# Mutating a nanobody against a roadblock/LC7 protein

The target is a roadblock/LC7 domain-containing protein from Desulfogranum marinum.

Target sequence: MATVKDFLARVNTIEGVGGCLLVKDDGHILAHLVDGPADYSSLIAICSKQALAIMETSGFSFFRSLSFAQSKGQGLHIFPLQQYYLGVIQQPGYPVEKVISQVNHLLSHVKAGSSKK

Starting nanobody, numbered sequentially along the chain: QVQLVESGGGLVQAGGSLRLSCAASGRTFSSLIMAWFRQAPGKEREFVAAVNSGGSTKYADSVKGRFTISRDNAKNTVFLQMNSLKPEDTAVYYCAAGDERNELLLEDFFDYWGQGTQVTVSS

A model of the two together, with the target as the first chain:
Amino acid sequence: MATVKDFLARVNTIEGVGGCLLVKDDGHILAHLVDGPADYSSLIAICSKQALAIMETSGFSFFRSLSFAQSKGQGLHIFPLQQYYLGVIQQPGYPVEKVISQVNHLLSHVKAGSSKK
Amino acid sequence: QVQLVESGGGLVQAGGSLRLSCAASGRTFSSLIMAWFRQAPGKEREFVAAVNSGGSTKYADSVKGRFTISRDNAKNTVFLQMNSLKPEDTAVYYCAAGDERNELLLEDFFDYWGQGTQVTVSS
């Protein structure tokens, strides 16, 4: 069992993560470990809505993550979690695929058996 | 299915105590995570405490040391002992149950909910 705070703290221990937040599908910030969370939550809500719209028109059932990068600066990863979205800040100079893999590993421990009926 | 009914809410003065009960019926109670959430006026519903089938407990930071969750599997009942109550503890308290394989204590991962019981802490 883990609280949302414990989970975000766990995500924040991943090498290359510069912050994280959990956002509802309406943009409400449930919790965060990042400076300036409002800008990130707005971006997450916009990106997630576009991804859902693409899936509805194309017939895909889900997305695993969305990733955005800068040549010099922080990136952002967005992971769906039921009706929530986990935003993860990617520090430059760290392997992106390792960060994504480690976040997915943590998410697999909180998603087991949690289908809405 | 599982039905949950809360009781024990009421009005209490700051520094006082209340004990909430949640009676469960239906599916096997002993295979579920049981939790308490609360919702204050104008706020989102928040996690308070949980107990898994093995008796392990978890608490929100705001209630640690003041609240105690327990379960009685023989009576299909979960309790929340609330001590040293503060006005900011005023809320509707909800009993919730979910699959213990879901490790994150987030409201959307709980499948069964009670109707709630009002707790009001006066200053």

All structures and changes in binding described here are computed predictions, not measurements.

## CDR3 and the target's chain ends

In the nanobody's CDR3, N102 rests against the target's A112. Does N102Q compromise recognition of the target?

Prediction: No, recognition is essentially unaffected. Glutamine only grazes the target's M1 and A112, so lengthening the amide side chain seems to offer little. The starting design remains the running best.

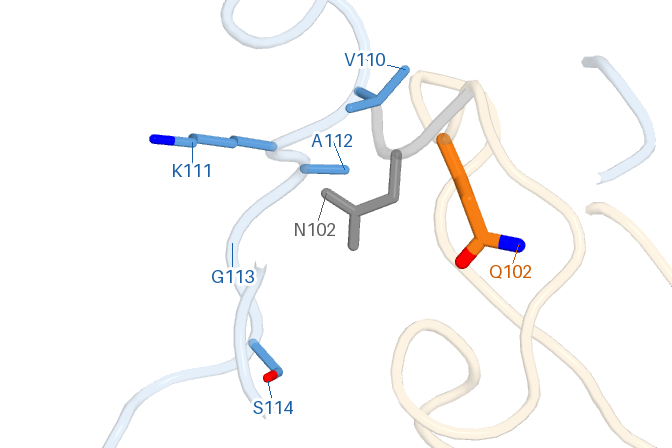
N102Q beside target residues V110 to S114, with the old side chain gray, the new one orange and the target blue. Each close-up shows one of several predicted models, with close polar atoms joined by dashes; only those that persist from model to model count as bonds in the text.

Also in CDR3, L104 lies against the target's F7 and V110, and F109 against its L81 and Q82. If the L104H/F109G mutant were made, would it lose grip?

Prediction: Yes, its grip would loosen greatly, and no reliable pose emerges. Histidine brings polarity to a hydrophobic patch, while glycine removes an aromatic ring. Either could be responsible.

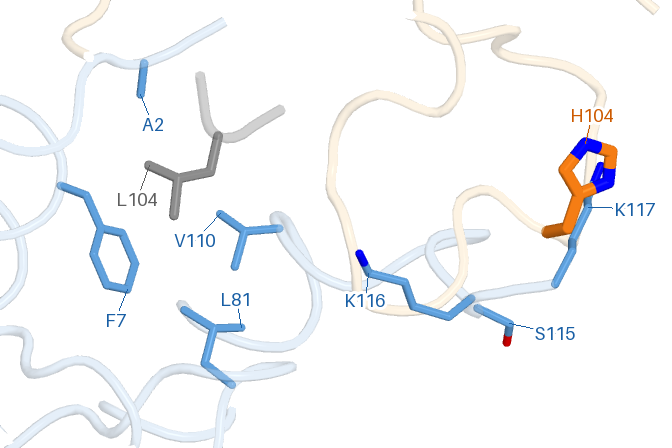
L104H, overlaid on the earlier pose, near the target's F7, L81 and V110.

R27 in CDR1 has no steady partner, while N52 in CDR2 touches the target's M1. What is the expected binding outcome of R27K with N52D?

Prediction: Probably unchanged binding. K27 stays clear of the target, and D52 keeps the M1 contact, plausibly because aspartate and asparagine have similar shapes. Neither mutation is kept.

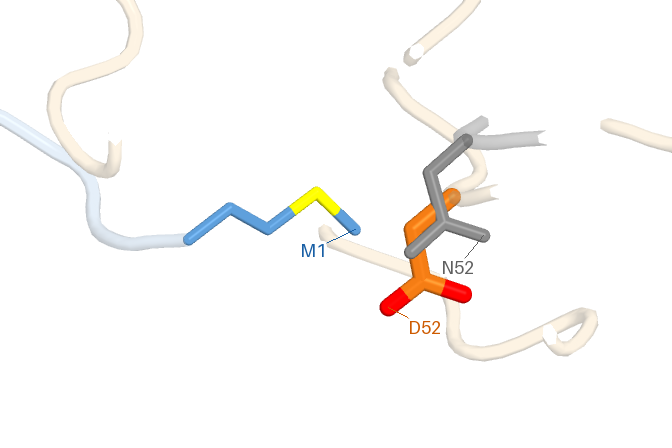
N52D beside the target's M1.

L104 covers the target's F7 and V110, and its CDR3 neighbor L106 meets the target's V4, L30 and Y84. In which direction does L104I with L106R shift affinity?

Prediction: Sharply downward, with no dependable docking arrangement. Arginine would put a charge on a largely hydrophobic surface, and isoleucine's branching near the backbone might fit poorly. Their effects cannot be separated.

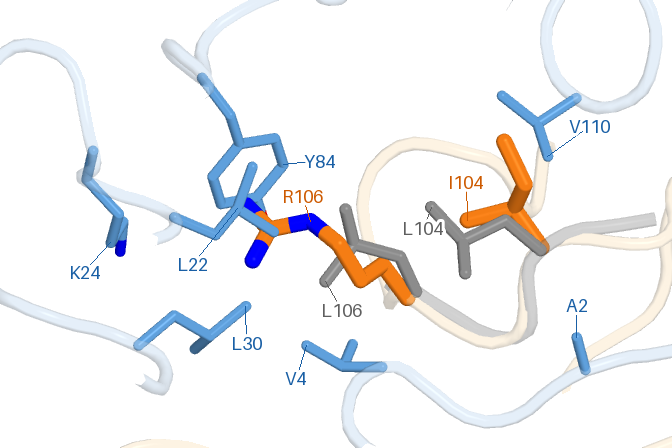
L104I and L106R, overlaid on the earlier pose, among the target's V4, L30, Y84 and V110.

## The edge along target residues L81 to Y84

CDR3 residue D108 sits against the target's Y84. Does D108L compromise recognition?

Prediction: Yes, recognition is severely compromised, and the nanobody cannot be placed with confidence. Leucine might seem a good partner for an aromatic ring, but this position may have little room for a bulkier, nonpolar group.

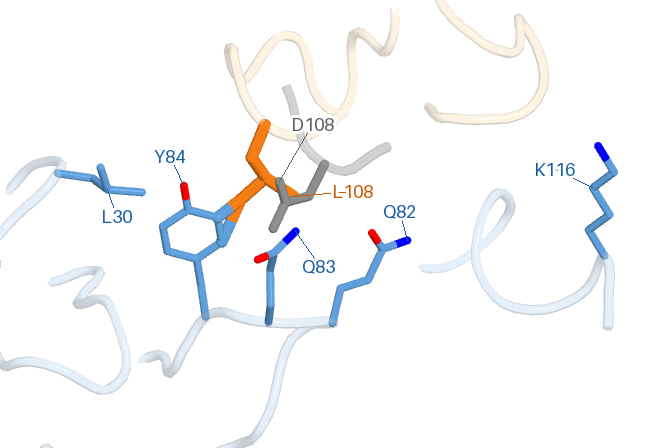
D108L near the target's Q82, Q83 and Y84.

L105 in CDR3 lies along the target's M1, A2 and T3, with a backbone-to-backbone hydrogen bond to A2. Would L105F, combined with D108L beside the target's Y84, weaken the grip?

Prediction: Yes, the grip would loosen greatly, again without a settled pose. D108L alone already does this, so we learn only that phenylalanine at 105 does not rescue it.

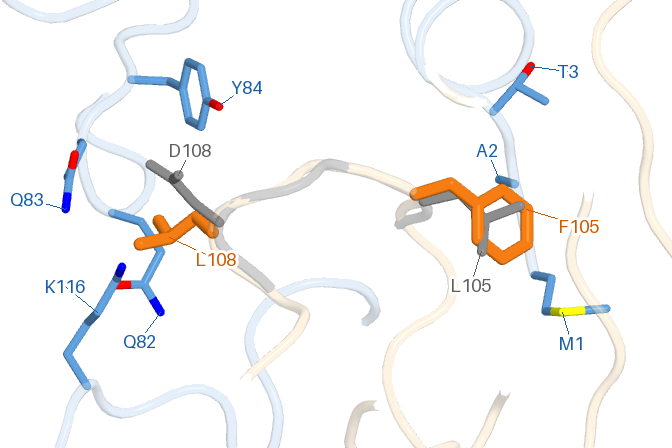
L105F and D108L, overlaid on the earlier pose, with the target's M1 to T3 and Q82 to Y84.

T57 in CDR2 just brushes the target's M1, and F109 contacts its L81 and Q82. What binding outcome is expected from T57V with F109Y?

Prediction: Probably improved binding. Y109 lies against the target's Q82 and A112 and hydrogen-bonds to the backbone of its V110, while V57 still only brushes M1. Keeping the ring while adding a hydroxyl is a plausible explanation, though neither mutation is tested alone. Both enter the running best.

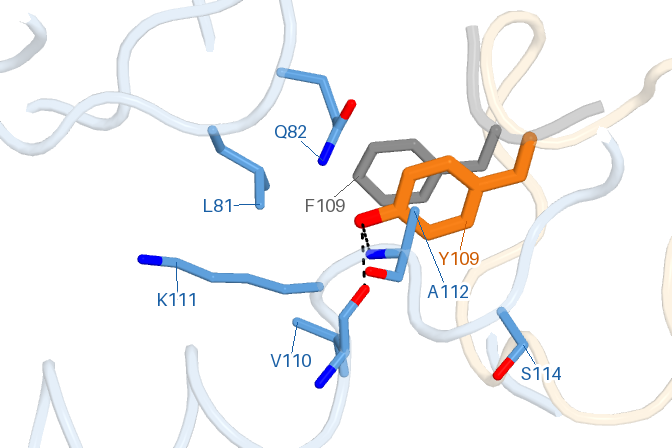
F109Y among the target's L81, Q82, V110 and A112.

In this running best, D108 touches the target's Q83 and Y84. Predict the direction in which D108Y shifts affinity.

Prediction: Downward; affinity likely drops a long way, and no convincing complex forms. Tyrosine fares like leucine despite its hydroxyl, which suggests that bulk is the shared problem.

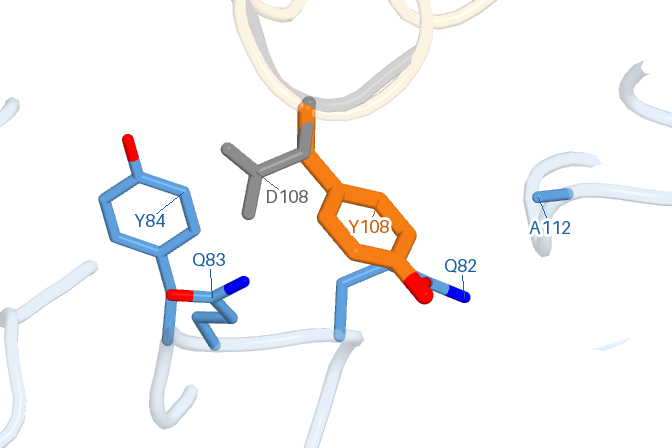
D108Y, overlaid on the earlier pose, near the target's Q82, Q83 and Y84.

Besides D108 against the target's Q83 and Y84, CDR3 has D111 against the target's K116. Does D108G with D111S compromise recognition?

Prediction: No, recognition improves. The G108 backbone hydrogen-bonds to the target's Y84, while S111 has no lasting contact. Glycine may let the loop settle closer, consistent with crowding at 108, but removing the charge at 111 could also contribute. The running best takes both mutations.

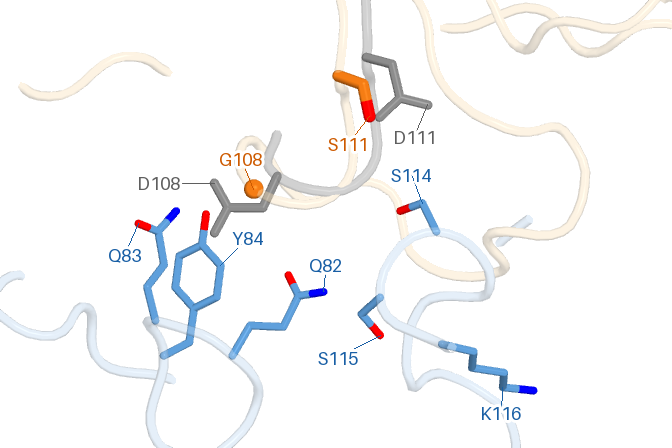
D108G and D111S with the target's Q82 to Y84 and S114 to K116.

## The target's C-terminal stretch

The nanobody's N102 now touches the target's A112 and hydrogen-bonds to the backbone of its G113 and S114. If the N102Y mutant were made, would it lose grip?

Prediction: Yes, its grip would loosen. Tyrosine leans on the target's K111 and A112, but the hydrogen bonds disappear. Ring packing apparently does not compensate for them, so N102 stays.

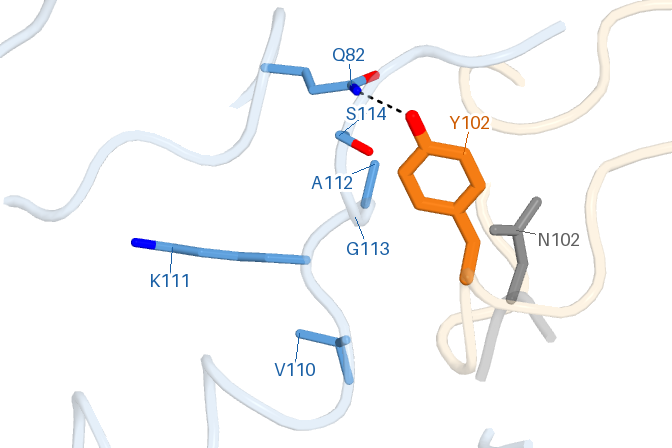
N102Y beside target residues V110 to S114.

What is the expected binding outcome of N102R, which replaces that same asparagine at the target's A112, G113 and S114?

Prediction: Probably improved binding. R102 hydrogen-bonds to the backbone of the target's V110 and K111, at the end of a helix. Arginine's long, positively charged side chain may reach exposed carbonyl oxygens there better than asparagine, glutamine or tyrosine can. Nearby, the nanobody's R101 and E103 engage the target's S114, although Y109 loses its hydrogen bond to V110. This mutant becomes the running best.

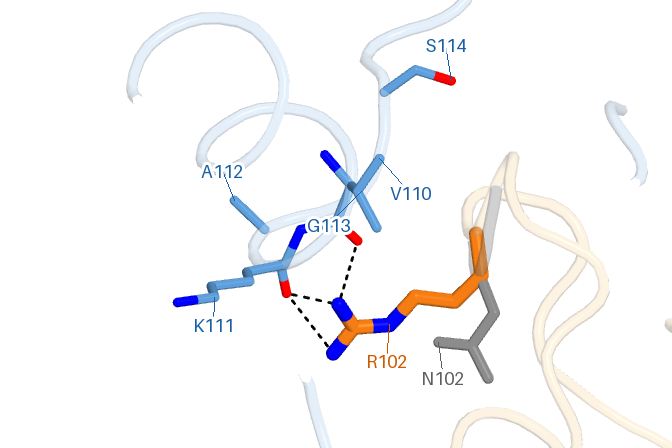
N102R beside target residues V110 to S114.

R101 hydrogen-bonds through its backbone to the target's S114, and Y109 rests on the target's Q82 and V110. Which way does R101K with Y109D shift affinity?

Prediction: Downward, by a wide margin. K101 has no steady contact, and the nanobody's E103 also leaves S114. D109 hydrogen-bonds to the target's Q82, as does the G108 backbone, but the ring's packing is gone. Lysine has the same backbone as arginine, so the lost bonds suggest a shifted loop, which either mutation might cause.

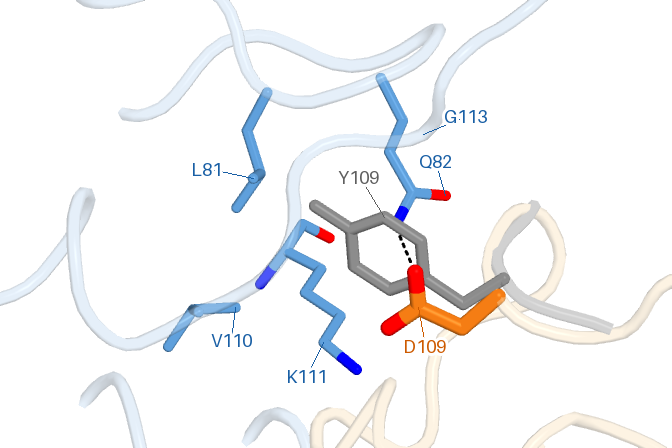
Y109D near the target's L81, Q82 and V110.

## Around the target's N-terminus

K58 in CDR2 lies on the target's M1 and T3 and forms a salt bridge with its D6. G108 now only skims the target's Q82 and Q83. Does K58E with G108D compromise recognition?

Prediction: Yes, severely, leaving no trustworthy pose. Earlier designs accommodate aspartate at 108, so the likelier cause is E58 repelling the target's D6, although that mutation is not isolated.

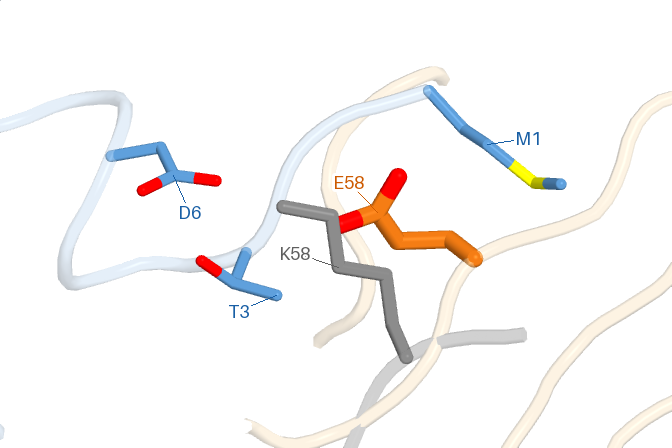
K58E with the target's M1, T3 and D6.

Neither L32 nor M34 in CDR1 makes steady contact with the target. Would the L32Y/M34I mutant lose grip?

Prediction: No, its grip stays about the same. Both new side chains remain off the interface. The nanobody's I33, between them, picks up the target's M1 without evident benefit, and the running best stands.

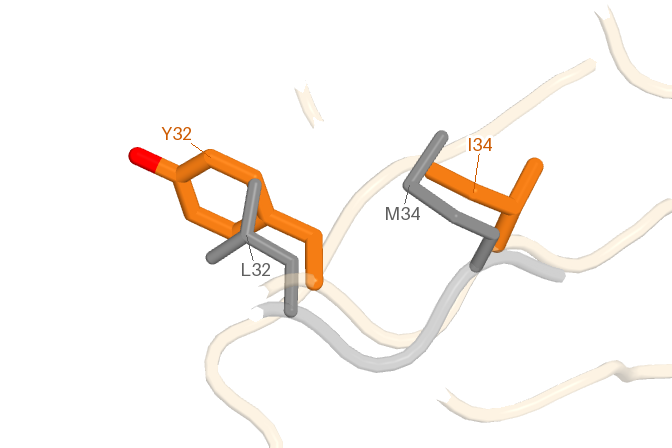
L32Y and M34I, with no target residue close enough to be drawn.

V51 in CDR2 makes only glancing contact with the target's M1. What binding outcome is expected from V51I?

Prediction: Probably unchanged binding. Isoleucine's contact is just as faint, so the extra carbon seems to add no useful packing. V51 stays.

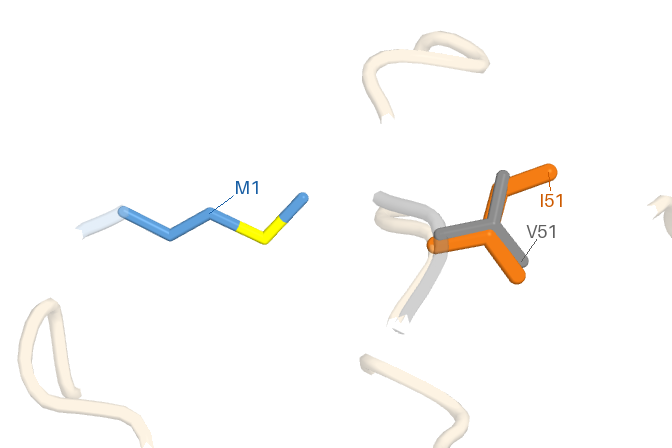
V51I near the target's M1.

Predict the shift in affinity when L32Y, at a position off the interface, accompanies V51I at the fringe of the target's M1.

Prediction: Neither direction; affinity is likely unchanged. Y32 finds no partner and I51 remains marginal. The nanobody's I33 again meets M1, and neither mutation is kept.

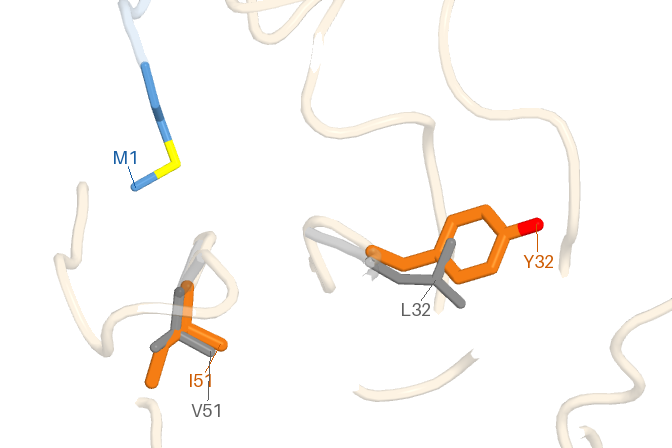
V51I and L32Y, with the target's M1.

S56 in CDR2 grazes the target's M1. E103 in CDR3 makes a backbone-to-backbone hydrogen bond with the target's A2 and rests against its S114. Does S56K with E103S compromise recognition?

Prediction: Yes, recognition suffers greatly, and the pose becomes uncertain. Serine could in principle keep the backbone bond, so the loss may come from removing glutamate's side chain or from adding lysine near the target's N-terminus. The contacts do not settle which.

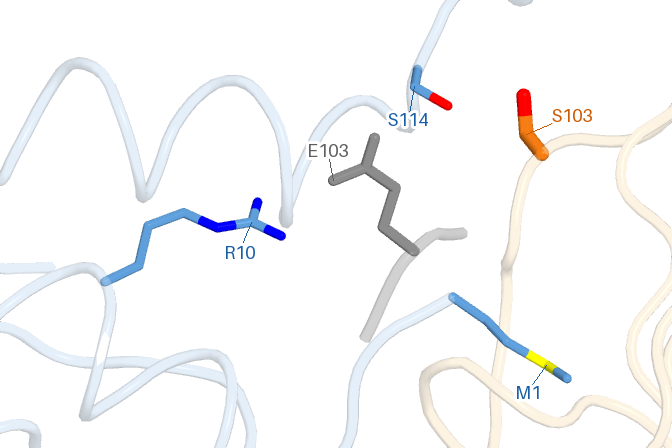
E103S, overlaid on the earlier pose, near the target's M1, R10 and S114.

M34 has no regular partner on the target, and V51 scarcely reaches its M1. If the M34I/V51I mutant were made, would it lose grip?

Prediction: No, its grip stays much the same. I34 remains off the target, I51 only brushes M1, and I33 gains its M1 contact once more. These conservative changes seem too peripheral to matter, and neither is kept.

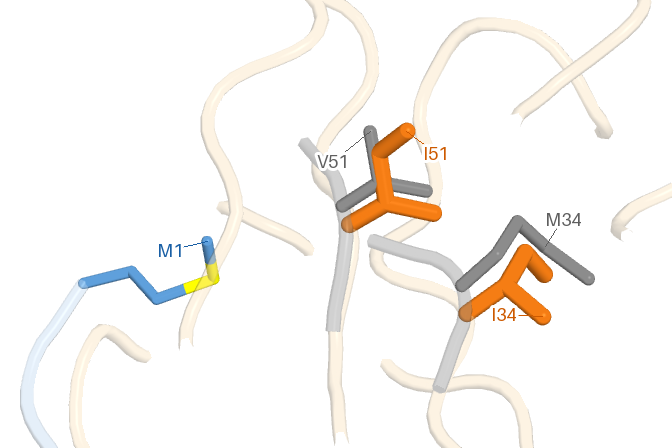
V51I and M34I, with the target's M1.

## What the target favors

The overall best design carries T57V, N102R, D108G, F109Y and D111S. It is predicted to bind far better than the starting nanobody, with moderate confidence in the modelled interface.

Its sequence: QVQLVESGGGLVQAGGSLRLSCAASGRTFSSLIMAWFRQAPGKEREFVAAVNSGGSVKYADSVKGRFTISRDNAKNTVFLQMNSLKPEDTAVYYCAAGDERRELLLEGYFSYWGQGTQVTVSS

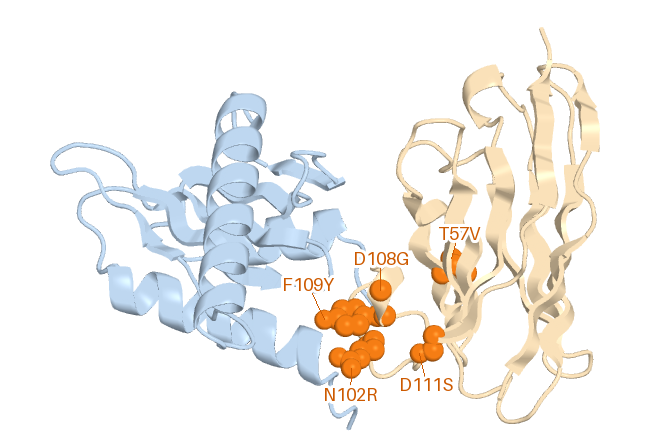
The final complex, with the target pale blue, the nanobody pale orange and side chains that differ from the start shown as orange spheres.

The predictions favor an interface carried mainly by CDR3. The backbones of E103 and L105 pair with the target's A2, while L104 covers the target's V4, F7 and V110, and L106 meets its L81, Q82 and Y84. Keeping these leucines and the glutamate is the cautious choice, although they are only ever mutated alongside another position.

Around that core, the predictions favor arginine at 102 for the target's V110 and K111 backbone, an undisturbed R101 at its S114, and an aromatic ring at 109 against its Q82 and V110. Position 108 appears to need a small residue, with glycine favored when paired with S111.

Outside CDR3, the modelled complex pairs complementary charges: the nanobody's K58, D61 and E44 with the target's D6, K5 and K24, respectively. The substitutions tried at nanobody positions 27, 32, 34, 51 and 52 make little predicted difference. The predictions argue most directly against leucine or tyrosine at 108 and tyrosine at 102. More tentatively, they argue against polar or charged replacements at 104 and 106, losing the ring at 109, and a negative charge at 58.